An arginine in the short loop between a helix and a strand marked the site considered here, on a STAS domain-containing protein from Actinoplanes. The binder was an antibody Fv, altered one replacement at a time. Every structure was predicted, and every statement about binding came from computed assessments of those structures rather than from measurement.

Target sequence: MDQEHFTISSQPCRLNPDGIRECLILLTGEVDLAARDELRDTLLAVIDRERPDQLVVDLAEVTFLDSEAIGALLDGYLATLITRTVFQLTNANTMIRRVLQILDLQELLCPGS

Starting Fv: VH: EVQLLESGGGLVQPGGSLRLSCAASGFTSKYDGMSWVRQAPGKGLEWVSAIDFLFGRTYYADSVKGRFTISRDNSKNTLYLQMNSLRAEDTAVYYCAKNNVEYNTLDFWGQGTLVTVSS VL: DIVMTQSPDSLAVSLGERATINCKSSQSLLLSFNGKNYLAWYQQKPGQPPKLLIYWASTRASGVPDRFSGSGSGTDFTLTISSLQAEDVAVYYCQQGYSETLTFGQGTKVEIK

Predicted starting complex, target first:
Amino acid sequence: MDQEHFTISSQPCRLNPDGIRECLILLTGEVDLAARDELRDTLLAVIDRERPDQLVVDLAEVTFLDSEAIGALLDGYLATLITRTVFQLTNANTMIRRVLQILDLQELLCPGS
Amino acid sequence: EVQLLESGGGLVQPGGSLRLSCAASGFTSKYDGMSWVRQAPGKGLEWVSAIDFLFGRTYYADSVKGRFTISRDNSKNTLYLQMNSLRAEDTAVYYCAKNNVEYNTLDFWGQGTLVTVSS
Amino acid sequence: DIVMTQSPDSLAVSLGERATINCKSSQSLLLSFNGKNYLAWYQQKPGQPPKLLIYWASTRASGVPDRFSGSGSGTDFTLTISSLQAEDVAVYYCQQGYSETLTFGQGTKVEIK
Repeated sequence: MDQEHFTISSQPCRLNPDGIRECLILLTGEVDLAARDELRDTLLAVIDRERPDQLVVDLAEVTFLDSEAIGALLDGYLATLITRTVFQLTNANTMIRRVLQILDLQELLCPGS
Repeated sequence: EVQLLESGGGLVQPGGSLRLSCAASGFTSKYDGMSWVRQAPGKGLEWVSAIDFLFGRTYYADSVKGRFTISRDNSKNTLYLQMNSLRAEDTAVYYCAKNNVEYNTLDFWGQGTLVTVSS
Repeated sequence: DIVMTQSPDSLAVSLGERATINCKSSQSLLLSFNGKNYLAWYQQKPGQPPKLLIYWASTRASGVPDRFSGSGSGTDFTLTISSLQAEDVAVYYCQQGYSETLTFGQGTKVEIK
């Protein structure tokens, strides 16, 4: 019996060669209401505790992302405005990219402007 | 509509204490922040302190560190400035203001409350 | 703290003429990640609280007339009033928002000549 769960993994933050502190959060699986609070709390804790220059949320292993999970990601994005952290989503599959585009949130895939 | 109403100003002797309040209405976002800014009579603006709502972090100008404490009552949307060990140079109109966190600017201001520190 | 120095301290300009106010910061206000300069301009008329005019060095706040423009980057910034009106008599302040501890310039008083 397959388990349809999610994982949220904070990676150690790194100082990149350009002098940029980057933190990485890996998401896997079906990221929905069941993940919302843990995702929001993980994002806020990393942002507050680490104060990185860049926070990357890697979606390569995400198979499903709904409005509740996107709400948690937006909570993280809004918190990065306080800390001046560049917030980026990466490696979204075609389905997830389309969802973000429909919601007019494609800017989260391309940080800065 | 954002509205900010300061209170608690008055006359106080050097070394004394005073607590300013700012009642805020028209916004309740956890991503907002607030500042105190003062202006001595006939002088320029001096930022005094800020608090962010989400993390509760506080920030102070060097001129007031250790003497002033900013705080917020989340349930009443009220900002406070506890001022201890007051000096004559603290005499000013004190404004509360709402921080825009994206631009790090002060978008909305109250009308101010006068604090006079004099023997 | 980041020191903000304005020039001149006062300025007298004929109605309809150009007013120019300079602001210099003791360190760069440019955040390289987003390309934004954290420099704002405020107008304060007698007996009133300050009003935001410009943020991000050059973006007008809502409701601010087109005659107000900001320019500059890094450490050197300029506020220009292209055609001075009677209601523009005020003290103007620059403010850095790069640091967590905000600072203002000393102010520039603009008068009608």

Binder residues are labelled heavy or light, and numbering runs sequentially along each chain rather than by an antibody scheme. The starting Fv could not be placed on the target with confidence, so it had no dependable contacts to describe.

The first variant, heavy F55L in CDR-H2, gave a predicted loss against the starting design. Leucine kept the position hydrophobic but removed the aromatic ring. Neither version had a reliable binding mode, so contacts could not explain the result, and phenylalanine stayed.

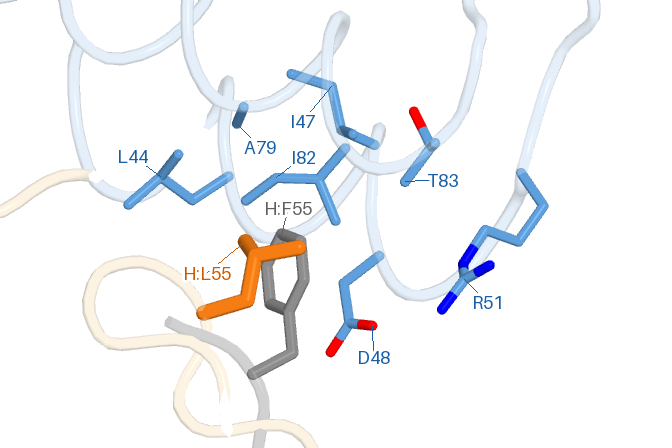
Heavy F55L is shown with the old side chain in gray, the new one in orange, and target residues including I47, D48, A79 and T83 in blue. Here and below, any dashes link polar atoms that lie close in one sampled model; the text goes by what most predictions agree on, which may be fewer bonds.

Heavy L54M, next door in the same loop, was predicted to weaken binding. A branched side chain became a longer, more flexible one, but the placement of the Fv remained uncertain. The replacement was dropped.

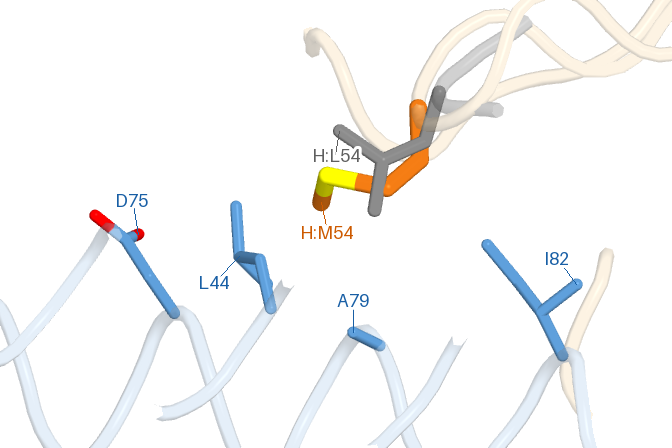
Heavy L54M is shown with target L44, D75, A79 and I82.

The charge reversal heavy R57E, also in CDR-H2, was expected to hurt. Without a trustworthy orientation, the loss could not be assigned to any particular charge on the target.

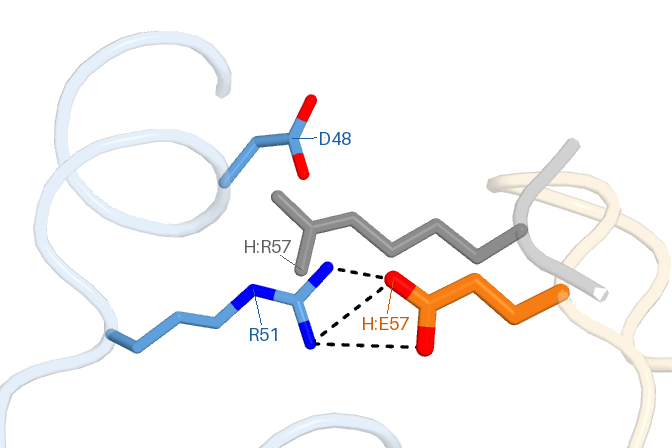
Heavy R57E appears beside target D48 and R51.

In CDR-H3, heavy V101I was expected to reduce affinity. Isoleucine added a single carbon to a branched side chain, and the model was too uncertain to show why that mattered.

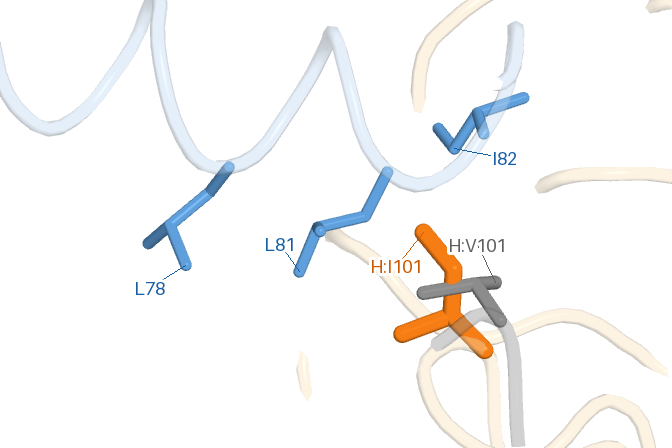
Heavy V101I is drawn with target L78, L81 and I82.

Heavy F55Y brought a predicted loss. This replacement preserved the CDR-H2 ring and added a hydroxyl, but it yielded no dependable contacts to interpret.

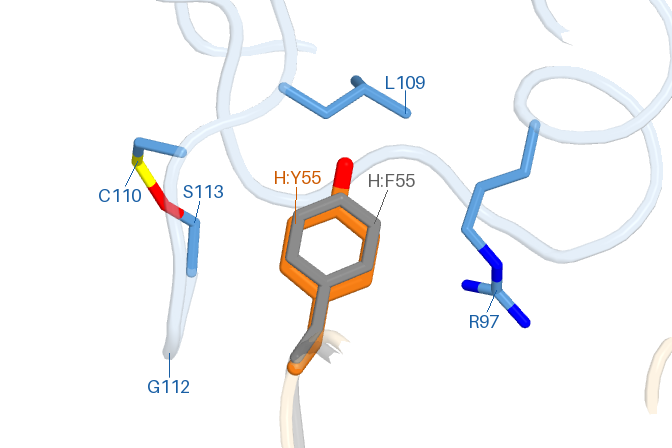
Heavy F55Y is shown with target R97, L109, C110, G112 and S113, with the old binder laid onto the new pose.

Heavy F55V was predicted to weaken binding, again with the complex poorly defined. Leucine, tyrosine and valine had all fallen short of phenylalanine, suggesting that neither hydrophobicity nor a ring alone was sufficient.

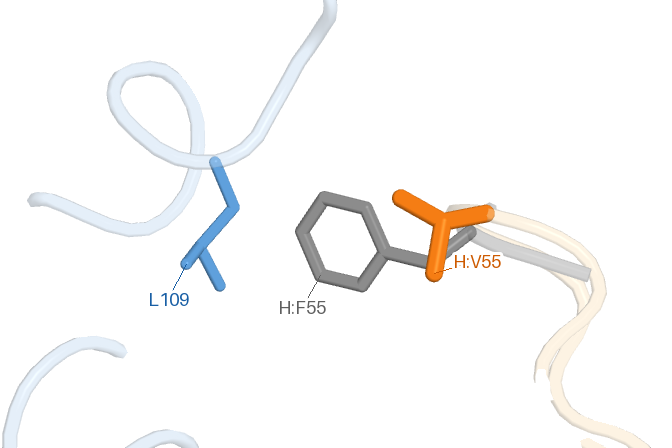
Heavy F55V appears near target L109, with the old binder superimposed on the new pose.

In CDR-H1, heavy Y31N was expected to hurt. A large aromatic side chain gave way to a small amide, with no reliable contacts before or after.

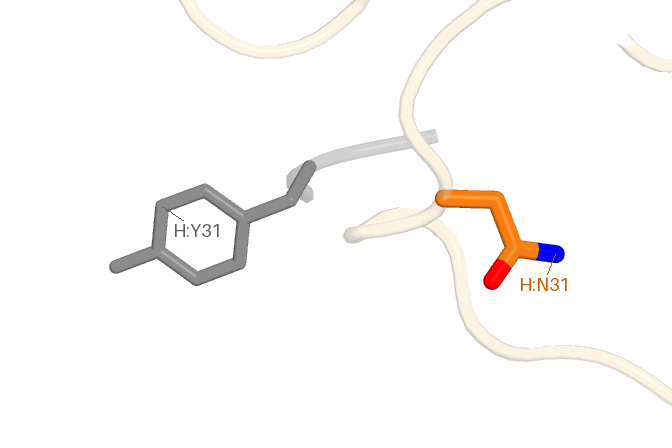
Heavy Y31N is shown with the old binder overlaid on the new pose and no target residue close enough to draw.

Heavy R57N produced a predicted loss. Removing this CDR-H2 charge, like reversing it, left the binding mode unresolved. The starting Fv remained the best design so far.

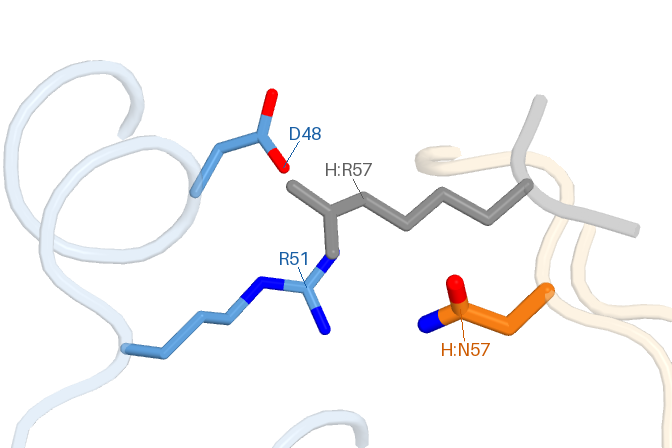
Heavy R57N is drawn with target D48 and R51.

Light F33Q, in CDR-L1, was predicted to strengthen binding. The Fv now took up a credible position, with the glutamine lying against target strand residues V86 and F87 and forming a hydrogen bond to the F87 backbone. An amide can pair with exposed backbone groups on a strand, which a phenyl ring cannot do, and this may have helped fix the orientation. The replacement was carried forward.

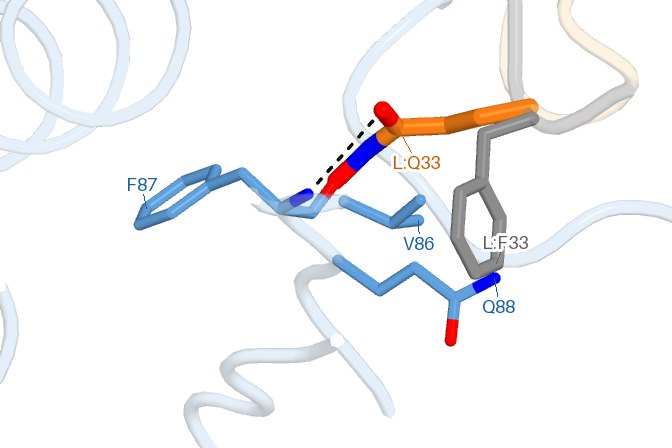
Light F33Q is shown with target V86, F87 and Q88, with the old binder laid onto the new pose.

On that background, light E100R in CDR-L3 gave a predicted gain. The glutamate had formed a salt bridge with target R51 and rested against target R84, the arginine between helix and strand. The new side chain kept only the R84 contact, so the local changes did not account for the improvement. Elsewhere, light N34 acquired a hydrogen bond to target Y77, suggesting that an adjustment across the interface outweighed the lost salt bridge. Light F33Q/E100R became the best design so far.

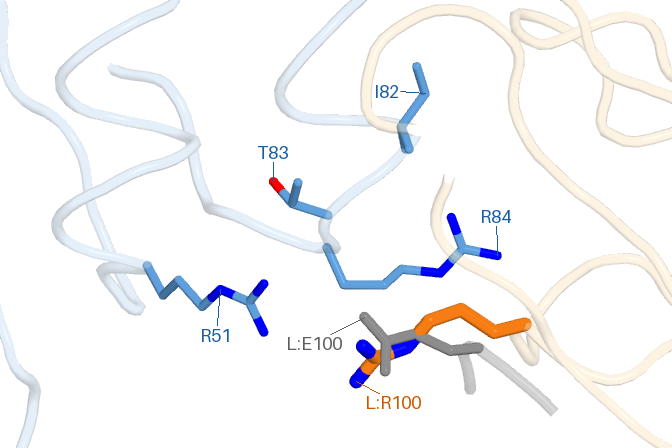
Light E100R appears with target R51, I82, T83 and R84.

Heavy D52L, in CDR-H2, was expected to reduce affinity sharply. Both aspartate and leucine lay against target I82, and the contacts offered no explanation. Leucine might seem the natural partner for an isoleucine, but the smaller, polar aspartate may have fitted the space or supported the loop better. Aspartate was retained.

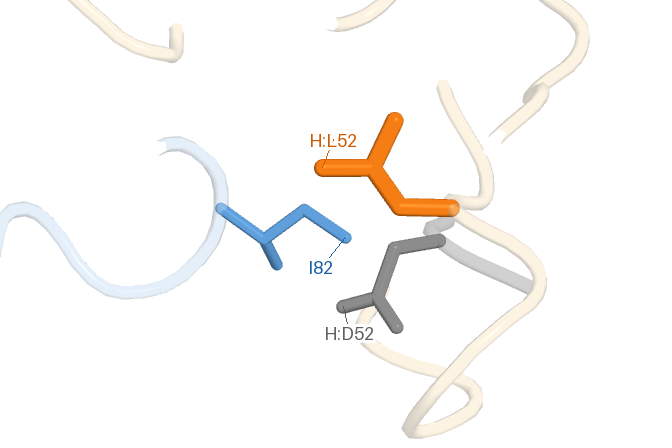
Heavy D52L is shown beside target I82.

Heavy R57S left predicted binding essentially unchanged. The arginine had made a salt bridge with target D48 while pressing against the similarly charged target R51. Serine gave up both and formed a hydrogen bond to R51, while heavy F55 gained contact with target I82. Losing an attraction and a repulsion together plausibly balanced out. The variant was not adopted.

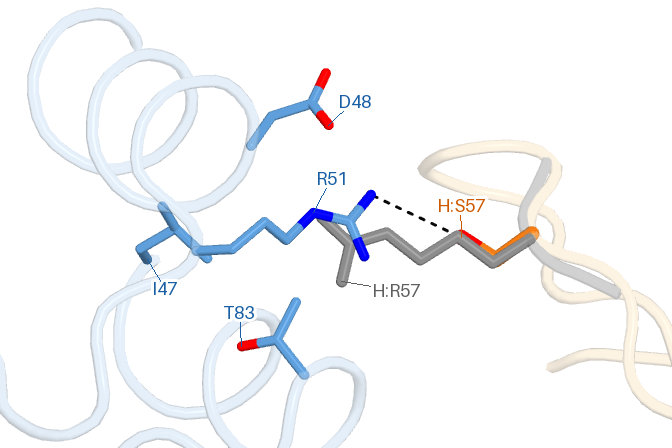
Heavy R57S is drawn with target I47, D48, R51 and T83.

Heavy N104L, in CDR-H3, was expected to enhance affinity. Asparagine had only grazed target R84, whereas leucine settled against both L81 and R84, and heavy V101 gained contact with target L78. A nonpolar side chain suits a helix leucine and the hydrocarbon stem of an arginine, so fuller hydrophobic packing was the likely benefit. This replacement joined the two in the light chain.

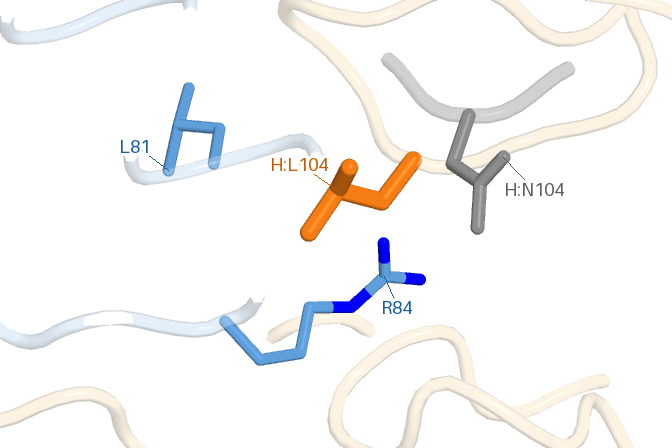
Heavy N104L appears with target L81 and R84.

With heavy Y31R came a large predicted loss. The CDR-H1 tyrosine had formed a hydrogen bond to target D75 and stretched along the helix over D75, L78 and I82. Arginine made a salt bridge with D75 and still touched L78, but no longer reached I82. Although heavy E102 picked up target L78, heavy L104 lost its packing with target R84, and light Q33 lost its packing with target F87. The salt bridge apparently could not substitute for the ring, an inference consistent with the earlier asparagine variant. Tyrosine stayed.

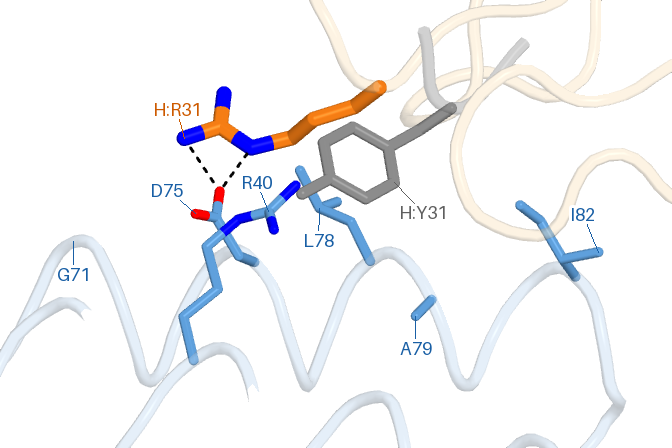
Heavy Y31R is shown with target residues including D75, L78, A79 and I82.

Light S32N, in CDR-L1, was expected neither to help nor to hurt. Serine had merely brushed G112 and S113 at the end of the target chain, and asparagine made no persistent contact. Little seemed to depend on this position, and serine was kept.

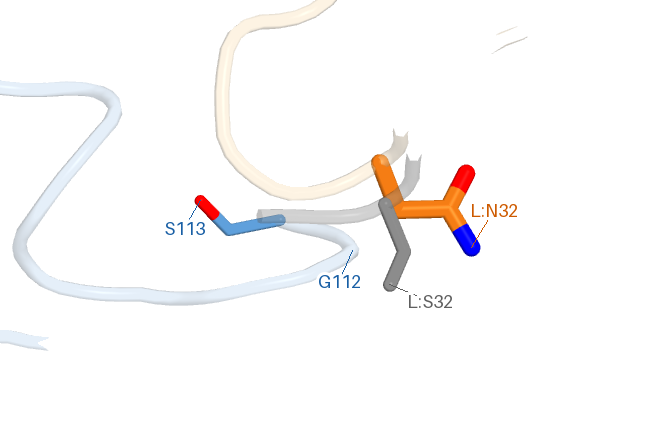
Light S32N is drawn with target G112 and S113.

The best design overall combined light F33Q/E100R with heavy N104L. It represented a large predicted gain over the start, although confidence in its modelled interface was only moderate.

Final Fv: VH: EVQLLESGGGLVQPGGSLRLSCAASGFTSKYDGMSWVRQAPGKGLEWVSAIDFLFGRTYYADSVKGRFTISRDNSKNTLYLQMNSLRAEDTAVYYCAKNNVEYLTLDFWGQGTLVTVSS VL: DIVMTQSPDSLAVSLGERATINCKSSQSLLLSQNGKNYLAWYQQKPGQPPKLLIYWASTRASGVPDRFSGSGSGTDFTLTISSLQAEDVAVYYCQQGYSRTLTFGQGTKVEIK

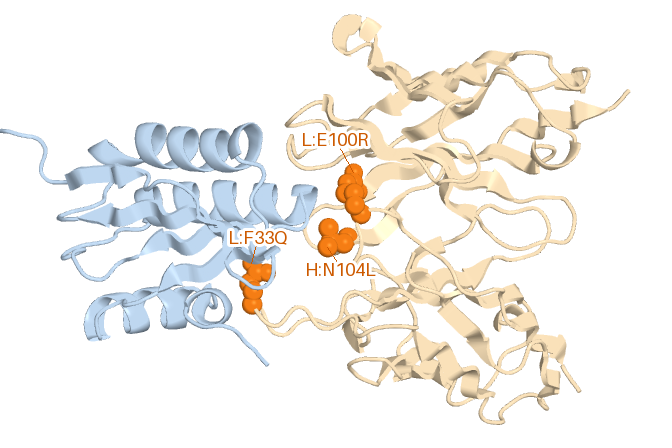
The whole final complex is shown with the target in pale blue, the binder in pale orange, and side chains that differ from the start as orange spheres.

For this target, the predictions favored hydrophobic coverage of the helical surface around L78, A79, L81 and I82. Heavy Y31 supplied a ring along that helix and a hydrogen bond to target D75, while heavy V101 and L104 supplied aliphatic packing. Heavy L54 and F55 extended the coverage to target L44 and I47 on the neighboring helix, with leucine and phenylalanine preferred over the alternatives tried.

Around that patch, the models favored hydrogen bonding: an amide at light 33 for the backbone of target F87, another at light 34 for target Y77, and the backbones of light G97 and S99 for target R84. Of these, only light 33 was tested directly. Arginine was preferred to glutamate at light 100, perhaps indirectly. Once the binding mode was established, heavy 57 accepted arginine or serine, and light 32 accepted serine or asparagine.

The predictions argued most strongly against exchanging heavy Y31 for arginine or heavy D52 for leucine. Neither a new salt bridge nor a more hydrophobic side chain was enough in itself, and the added hydrophobicity that was expected to help, at heavy 104, came with contact to more of the target surface.